Design review of a minibinder against an Actinobacillus seminis protein

The chemical problem at this site was to match a surface of helices and loops on which nonpolar, polar and charged side chains lay close together. Covering such a surface displaces water, and a binder must repay that cost wherever it buries a polar group. The target was the PIN like domain-containing protein of Actinobacillus seminis, of which the sequence shown may be one domain. No binder here was made or tested, and all structures and binding effects were computed.

Target sequence: MLDIEELERNEANNFISFFDFIRLFVDKNPNIPLNKIIKFIESKFDPFEPDVVFVEESFFKVEDSYPSIFWDFIAALRDRTEKGIDTYYFIDDDNYNRYFLYKSKMLSTFAIPEALTNNNKDEITQLKATIEQLQEENRKQAEIIAQLEKKSADIVLEDYEADLPDGINADKLANFISLIINPELLEKNGEIPSYSRLHSKLDTKHKGNRLIPSKNTIKKYLNQL

Starting binder: KITKSEARSLFDFIVSLSALAPGDSRFRKAMRRVLRDFRFYFDFDENEDLRREFERRFRRRRR

The predicted pose of the binder on its target:
């Protein structure tokens, strides 16, 4: 059975990110300033037509390469150096991780053993296992939360329609309640008006509102109190 | 703006009416919409005890 994620991972293994490519040189040359490392890298390419495959993460295809952008990235890296960002750490620019070089071509251009590109395999494998464990625990916690929400709904009788008194519609009662949450409907002493006065006040306040219950409906609600 | 006494009277009235449909899920869903509107009519900062009591009666029971 074809595993699409495995097939995509195999194609990505043919590439190395721009960040990881620069890091190969920085890690092996800790006493050499970044600008000198950049100059060495530049020295291996034709300055007018660099022979590189340079692609964005979503396009691991040689025909989608924009080699001129490679120089844009080199120039940006030099600009950071001129602004005093002479660090191993390219912390605020994800672009260096979103653009990729064809690995075998770069390894051959600089005579780099492929083994040097695999130095974190065991650590990556352990981190992936930890991520999967944490994702599984999150899934279990989400399942527990969903079960508790279901139990709470069962207590509120989610699948059980309560026996409402005859003539009482839940939506109509809620509409009535929404209309009466107005203190102007109270008597001056704060008391609740009679059903007849309450209907009159609602009809005056909300003239023409078809959601106002009939006087008899209001009487029915109040008589059951 | 309403007084605390008027807010209590309206709240007690609403609670009494809500007892007509105890445990009905359709009614509880509708009352959550009313709670949203209720906060626009009352200053819950001055009536925090009423807000907590209203939410206790009409919120989903998730704690």
């Amino acid at each position: 059975m074809l595993d699409i994620e495995e097939l995509e991972r195999n194609e990505a293994n043919n590439f190395i990110s721009f960040f990881d490519f620069i890091r190969l040189f920085v890690d092996k040359n800790p006493n050499i300033p970044l600008n000198k490392i950049i100059k060495f890298i530049e020295s291996k390419f034709d300055p007018f037509e660099p022979d590189v495959v340079f692609v964005e993460e979503s396009f691991f295809k040689v025909e989608d390469s924009y080699p001129s952008i490679f120089w844009d990235f080199i120039a940006a890296l030099r600009d950071r150096t001129e602004k005093g960002i002479d660090t191993y750490y390219f912390i605020d620019d994800d672009n260096y991780n979103r653009y990729f070089l064809y690995k075998s071509k770069m390894l051959s251009t600089f005579a780099i053993p492929e083994a040097l590109t695999n130095n974190n395999k065991d650590e990556i494998t352990q981190l992936k296992a930890t991520i999967e464990q944490l994702q599984e625990e999150n899934r279990k916690q989400a399942e527990i939360i969903a079960q508790l929400e279901k139990k709470s709904a069962d207590i509120v009788l989610e699948d059980y329609e309560a026996d409402l008194p005859d003539g009482i519609n839940a939506d109509k009662l809620a509409n009535f309640i929404s209309l009466i949450i107005n203190p102007e409907l109270l008597e001056k002493n704060g008391e609740i008006p009679s059903y007849s006065r309450l209907h009159s006040k609602l009809d005056t306040k909300h003239k023409g509102n078809r959601l106002i219950p009939s006087k008899n409906t209001i009487k029915k609600y109040l008589n059951q109190l | 703006k309403i007084t605390k006494s008027e807010a209590r009277s309206l709240f007690d009235f609403i609670v009494s009416l809500s007892a007509l449909a105890p445990g009905d899920s359709r009614f509880r869903k509708a009352m959550r919409r009313v709670l949203r509107d209720f906060r626009f009519y009352f200053d819950f900062d001055e009536n925090e005890d009423l807000r907590r009591e209203f939410e206790r009666r009409f919120r989903r029971r998730r704690r």

The binder had 63 residues and three helices, and every residue mentioned with a number above 63 belongs to the target. A script chose the edits and applied each set to the running best. Initially this was the starting binder, which could not be placed reliably on the target.

1. The first mutant combined F to M at position 13 with I to N at position 14. It was predicted to bind more weakly than the running best and was dropped. Both positions lay in the binder's first helix. Neither design had a dependable placement, so contacts could not explain the loss.

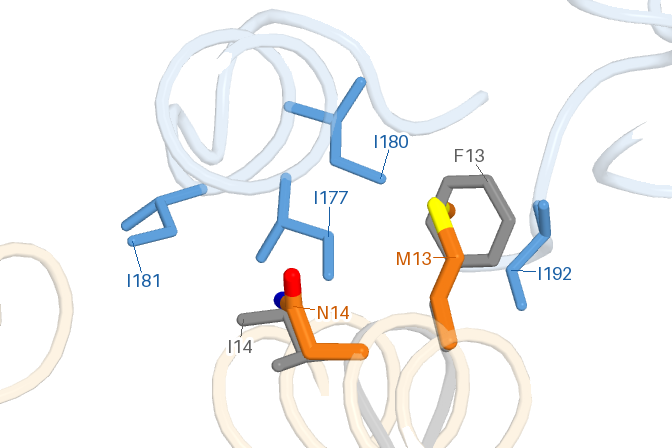
F to M at position 13 and I to N at position 14 near target I177, I180, I181 and I192, with old side chains gray, new ones orange and target residues blue. Only one of the repeated predictions is pictured each time, with dashes for its possible hydrogen bonds; the text goes by what most predictions agree on, which may be fewer bonds.

2. Modeling suggested that, upon changing L to S at position 20, F to L at position 42 and R to K at position 61, the binder lost affinity. The edits fell in the first helix, a loop and the third helix, respectively. The binding geometry remained uncertain, leaving no structural explanation, and the starting binder stayed.

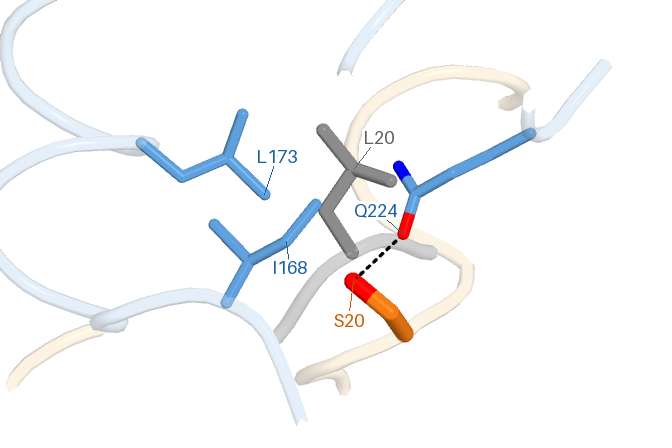
L to S at position 20, with target I168, L173 and Q224.

3. The binder bearing S to T at position 9, L to I at position 20 and A to R at position 30 outperformed the running best in prediction, and all three edits were kept. A credible binding geometry emerged. In the first helix, T9 rested against target I192, and I20 settled among P165, I168, L173, Y221 and Q224. From the second helix, R30 formed a salt bridge with target D171, hydrogen bonded to its backbone and to N175, and lay against A174. Nonpolar fit and charge pairing plausibly both helped, although no edit was isolated.

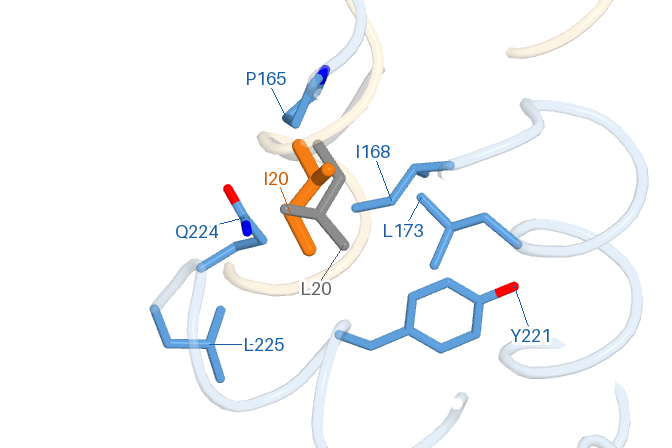
L to I at position 20, with target P165, I168, L173, Y221, Q224 and L225.

4. A mutant with I to V at position 14, D to E at position 49 and R to L at position 62 was evaluated. It was predicted to bind more weakly and was set aside. The binder shifted, but V14 still met target I177 and I181, while positions 49 and 62 made no lasting contact before or after. Valine, being one carbon smaller, may have filled that nonpolar space less well.

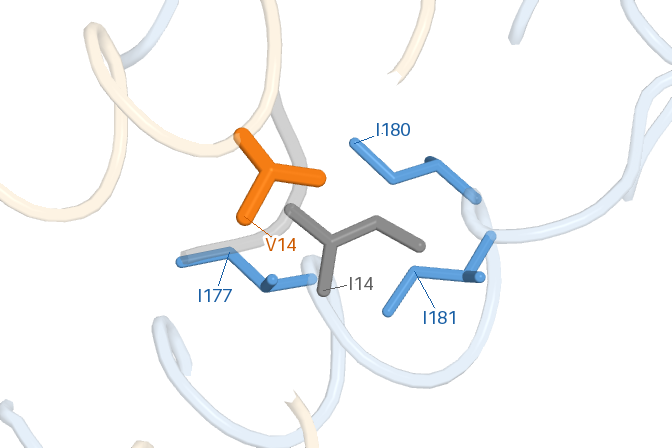
I to V at position 14, with target I177, I180 and I181.

5. Upon changing I to K at position 20, M to F at position 31 and Y to F at position 41, the binder lost much of its modeled affinity, so the running best stood. The mutant could no longer be placed reliably. Previously, I20 had occupied the largely nonpolar patch around target I168 and L173, M31 had met A174 and I177, and Y41 had met I181. Burying a lysine charge would probably be costly, though the other edits could have contributed.

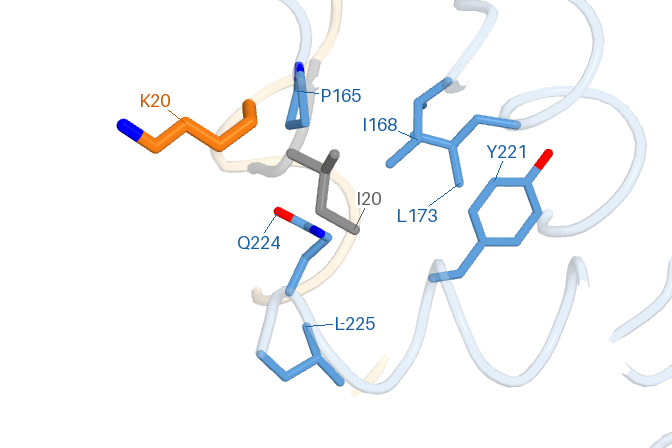
I to K at position 20, overlaid on the earlier placement beside target P165, I168, L173 and Y221.

6. The binder bearing L to I at position 10 and V to I at position 34 was predicted to outperform the running best and replaced it. As the binder repositioned, residue 10 moved from target I181 and P183 to L185 and L186, and residue 34 traded I177 for A174 while keeping S178. Binder T9 also gained L186 and F42 gained I181, although M31 lost A174. These conservative changes in shape may together have seated the helices better.

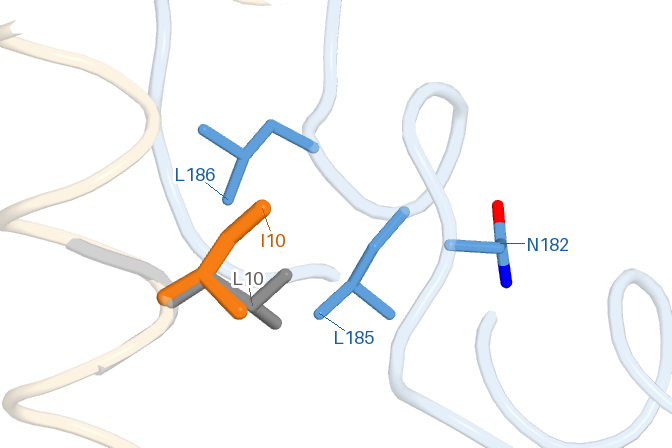
L to I at position 10, with target N182, L185 and L186.

7. The next mutant carried S to H at position 16, R to F at position 60 and R to Q at position 62. Its computed binding was weaker, and it was not kept. Residue 16 still only grazed target L225, and residue 62 remained unengaged. F60 found new contacts with target F73 and Y99, while binder I10 slid from L185 to P183. The contacts gave no clear cause for the loss, but reaching an extra patch did not ensure a gain.

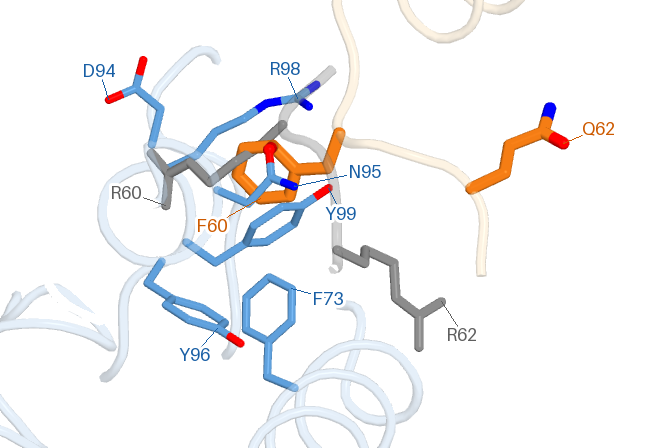
R to F at position 60 and R to Q at position 62, with target F73, D94, Y96 and Y99.

8. Modeling suggested that changing S to K at position 18, R to K at position 26 and F to V at position 42 cost a great deal of affinity, and the mutant was discarded. Binder R26 had formed a salt bridge with target D171, which K26 scarcely reached, and R30 lost its bridge too. V42 gave up the contact with target I181, while residue 18 still only brushed I177. Lysine kept the charge but may have lacked the reach and hydrogen bonding geometry of arginine, and the smaller residue 42 may have added to the loss.

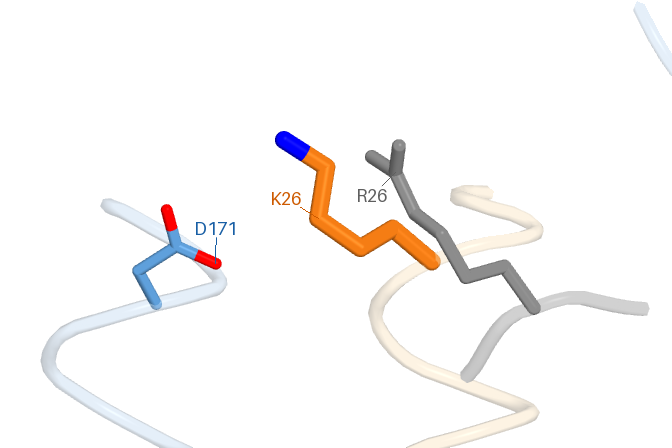
R to K at position 26, with target D171.

9. The binder bearing P to A at position 22, R to F at position 30 and R to E at position 59 surpassed the running best in prediction and was carried forward. F30 kept target A174 but surrendered the polar bonds to D171 and N175. Residues 22 and 59 had no stable contact in either form. The binder shifted, bringing A21 against target L164 and G23 into a backbone hydrogen bond with A162. Removing proline may have freed the loop to make that bond, offsetting lost contacts and the approach of binder D24 to the similarly charged E161.

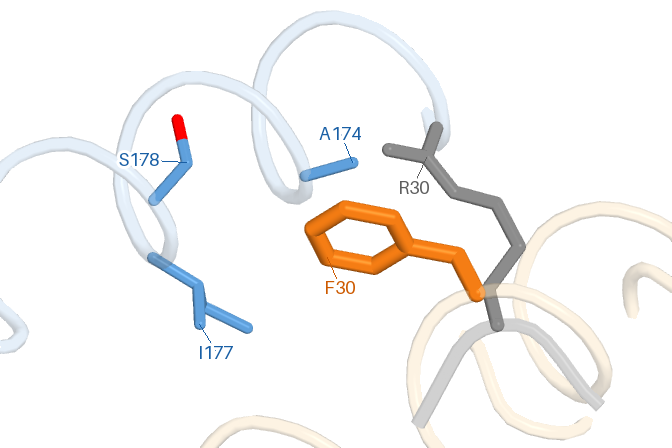
R to F at position 30, with target A174, I177 and S178.

10. A mutant with A to E at position 21, K to F at position 29 and R to Q at position 32 was evaluated. It was predicted to bind far more weakly and was rejected. Residue 21 exchanged target L164 for L173 while keeping A170, and residues 29 and 32 stayed off the interface. Binder G23 lost its backbone hydrogen bond, and I20 lost I168. A carboxylate among nonpolar neighbors may have displaced this end of the helix.

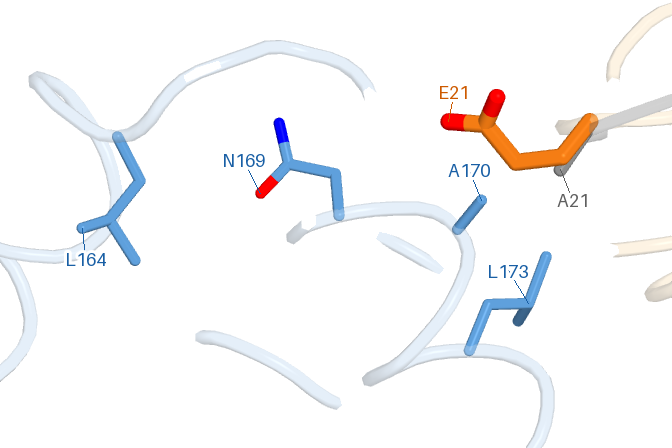
A to E at position 21, with target L164, N169, A170 and L173.

11. Upon changing S to F at position 16, L to W at position 17 and R to F at position 60, modeled affinity fell steeply, and the running best was retained. L17 had fitted against target F176, I177 and L225, whereas S16 had been marginal and R60 unengaged. The mutant had no trustworthy placement. Adjacent large rings may have overcrowded the binding face of the first helix.

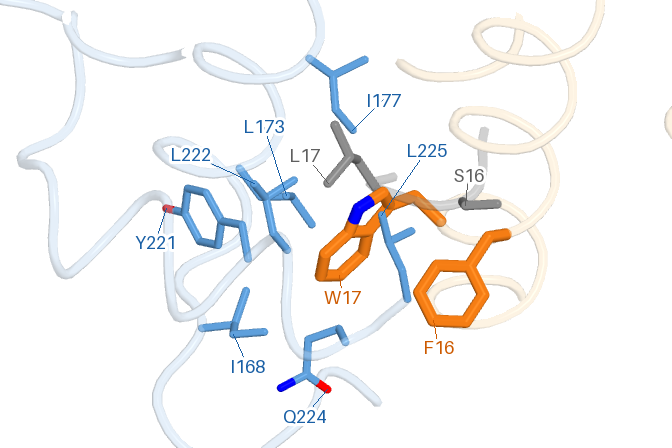
L to W at position 17 and S to F at position 16, with target L173, I177, Y221 and L225.

12. The binder bearing I to Y at position 10, A to M at position 21 and R to H at position 26 underperformed the running best in prediction and was dropped. Where I10 had met target L185 and L186, Y10 spread across I180 through P183, L186 and I192, hydrogen bonding to the I180 backbone. M21 exchanged L164 for L173 and A174. However, H26 lost the D171 salt bridge, and binder F13 and L17 lost L185 and F176, respectively. The added bulk may have gained local contacts at the expense of overall fit.

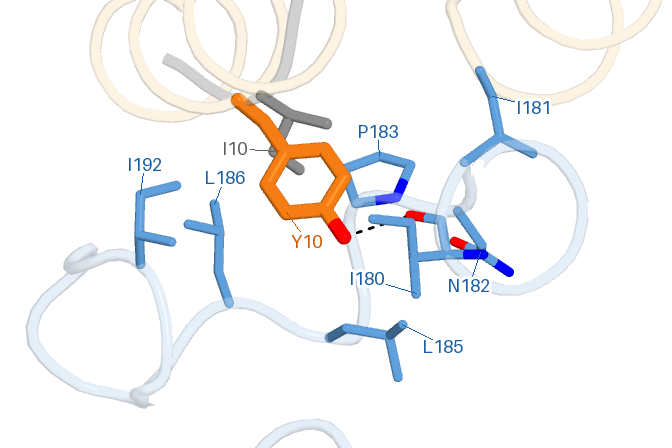
I to Y at position 10, with target I180, I181, P183, L186 and I192.

13. The next mutant combined F to R at position 30, F to Y at position 42 and R to F at position 61. It was predicted to bind more strongly and became the running best. R30 kept target A174 and restored the D171 salt bridge and N175 hydrogen bond. F42 had lain against target I181 through P183, whereas Y42 kept P183 and hydrogen bonded to the I181 backbone. Residue 61 remained unengaged. The polar bonds plausibly helped, but the opposite edit at position 30 had also accompanied a gain, so arginine alone could not be credited.

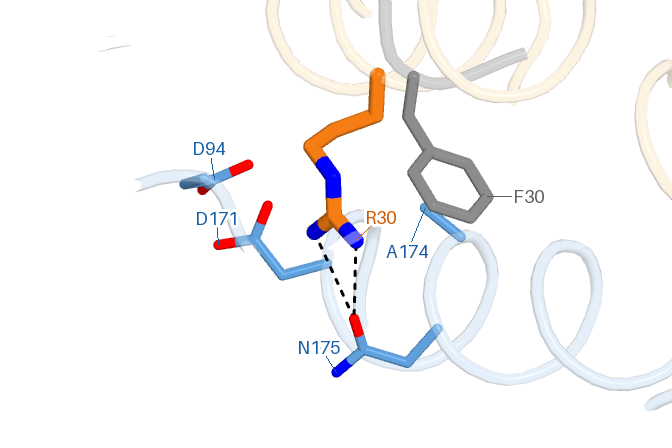
F to R at position 30, with target D94, D171, A174 and N175.

14. Modeling suggested that, upon changing I to P at position 2, S to A at position 18 and F to I at position 38, the binder retained about the same affinity. The edits were not adopted. P2 still met target P183, A18 still skimmed I177, and I38 still covered I181. These positions appeared to tolerate replacements that preserved their contacts.

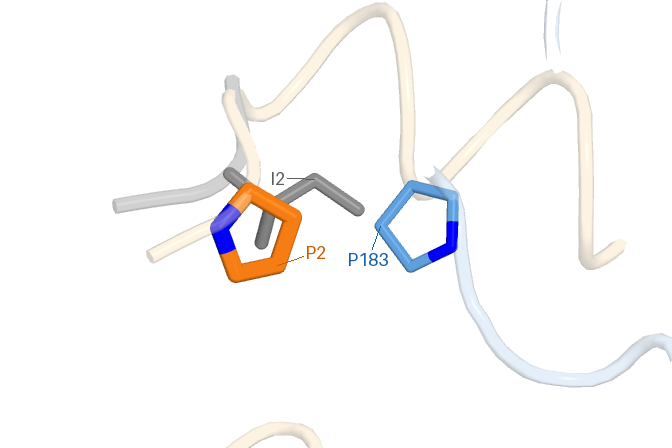
I to P at position 2, with target P183.

15. The binder bearing R to A at position 36, F to R at position 40 and Y to E at position 41 was predicted to fall short of the running best and was not kept. Positions 36 and 40 had no persistent target contact in either design. Y41 had covered target I181, N182 and P183, none of which E41 held. Losing that aromatic surface seemed the likeliest cause.

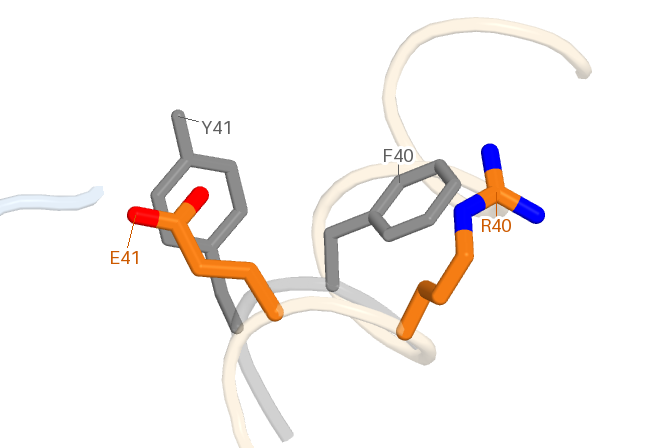
Y to E at position 41 and F to R at position 40, with no target residue near enough to be drawn.

16. A mutant with R to S at position 26, R to E at position 30 and F to R at position 38 was evaluated. Its predicted binding was far weaker, and it was discarded. The salt bridges to target D171 disappeared, and E30 placed a negative charge beside that aspartate. R38 also abandoned target I181. Repulsion and lost nonpolar contact probably acted together.

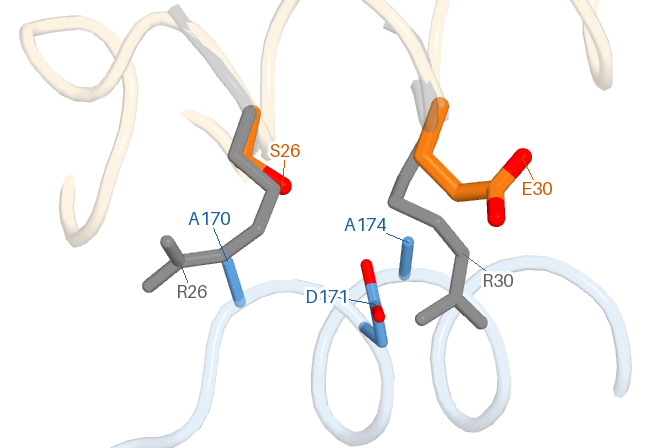
R to E at position 30 and R to S at position 26, with target A170, D171 and A174.

17. Upon changing R to P at position 26, I to T at position 34 and F to L at position 38, the binder suffered a large modeled loss of affinity, leaving the running best unchanged. P26 lost target D171, and T34 made only glancing contacts where I34 had sat against A174, I177 and S178. L38 kept I181, but binder Y42 lost P183. The missing salt bridge and the smaller, polar threonine were plausible causes, and proline may also have disturbed the second helix.

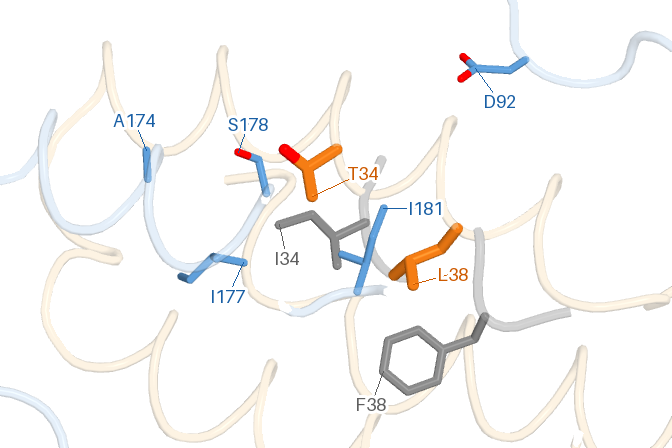
I to T at position 34 and F to L at position 38, with target A174, I177, S178 and I181.

The best design overall was mutant 13, which had a confidently modeled interface and was predicted to bind far better than the start. It carried forward T9, I10, I20, A22, R30, I34, Y42, E59 and F61.

Final binder: KITKSEARTIFDFIVSLSAIAAGDSRFRKRMRRILRDFRFYYDFDENEDLRREFERRFERFRR

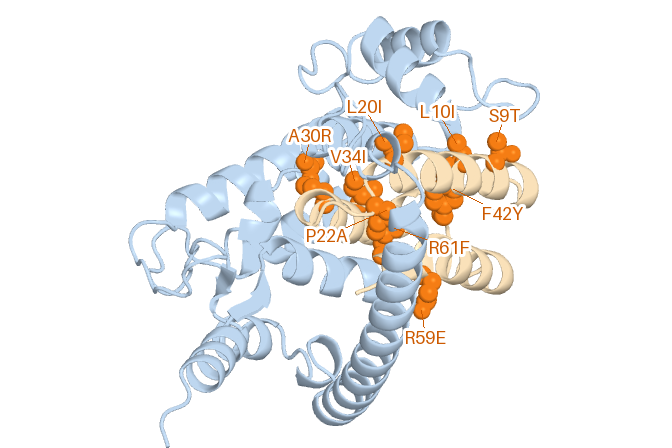
The whole final complex, with the target pale blue, the binder pale orange and side chains that differ from the start as orange spheres.

The predictions favored a broad nonpolar face with polar bonds at its edges, although grouped edits left each residue's share uncertain. On the binder's first helix, I10, F13, I14, L17 and I20 covered target residues including L173, I177, I180, L186 and L225, with medium aliphatic side chains preferred around the F13 ring. On the second, F27, M31, I34 and F38 continued that face, and position 38 also appeared to accept isoleucine. Aromatic residues at 41 and 42 suited target I181 through P183, with Y42 adding a hydrogen bond to the backbone. Beside target D171, the predictions favored arginine at 26, while position 30 accommodated arginine or phenylalanine, depending on the accompanying edits. They disfavored mutants that put charge at 20, 21, 38 or 41, an acid at 30, large rings at 10, 16 or 17, or smaller side chains at 14, 34 or 42, and every mutant that replaced R26.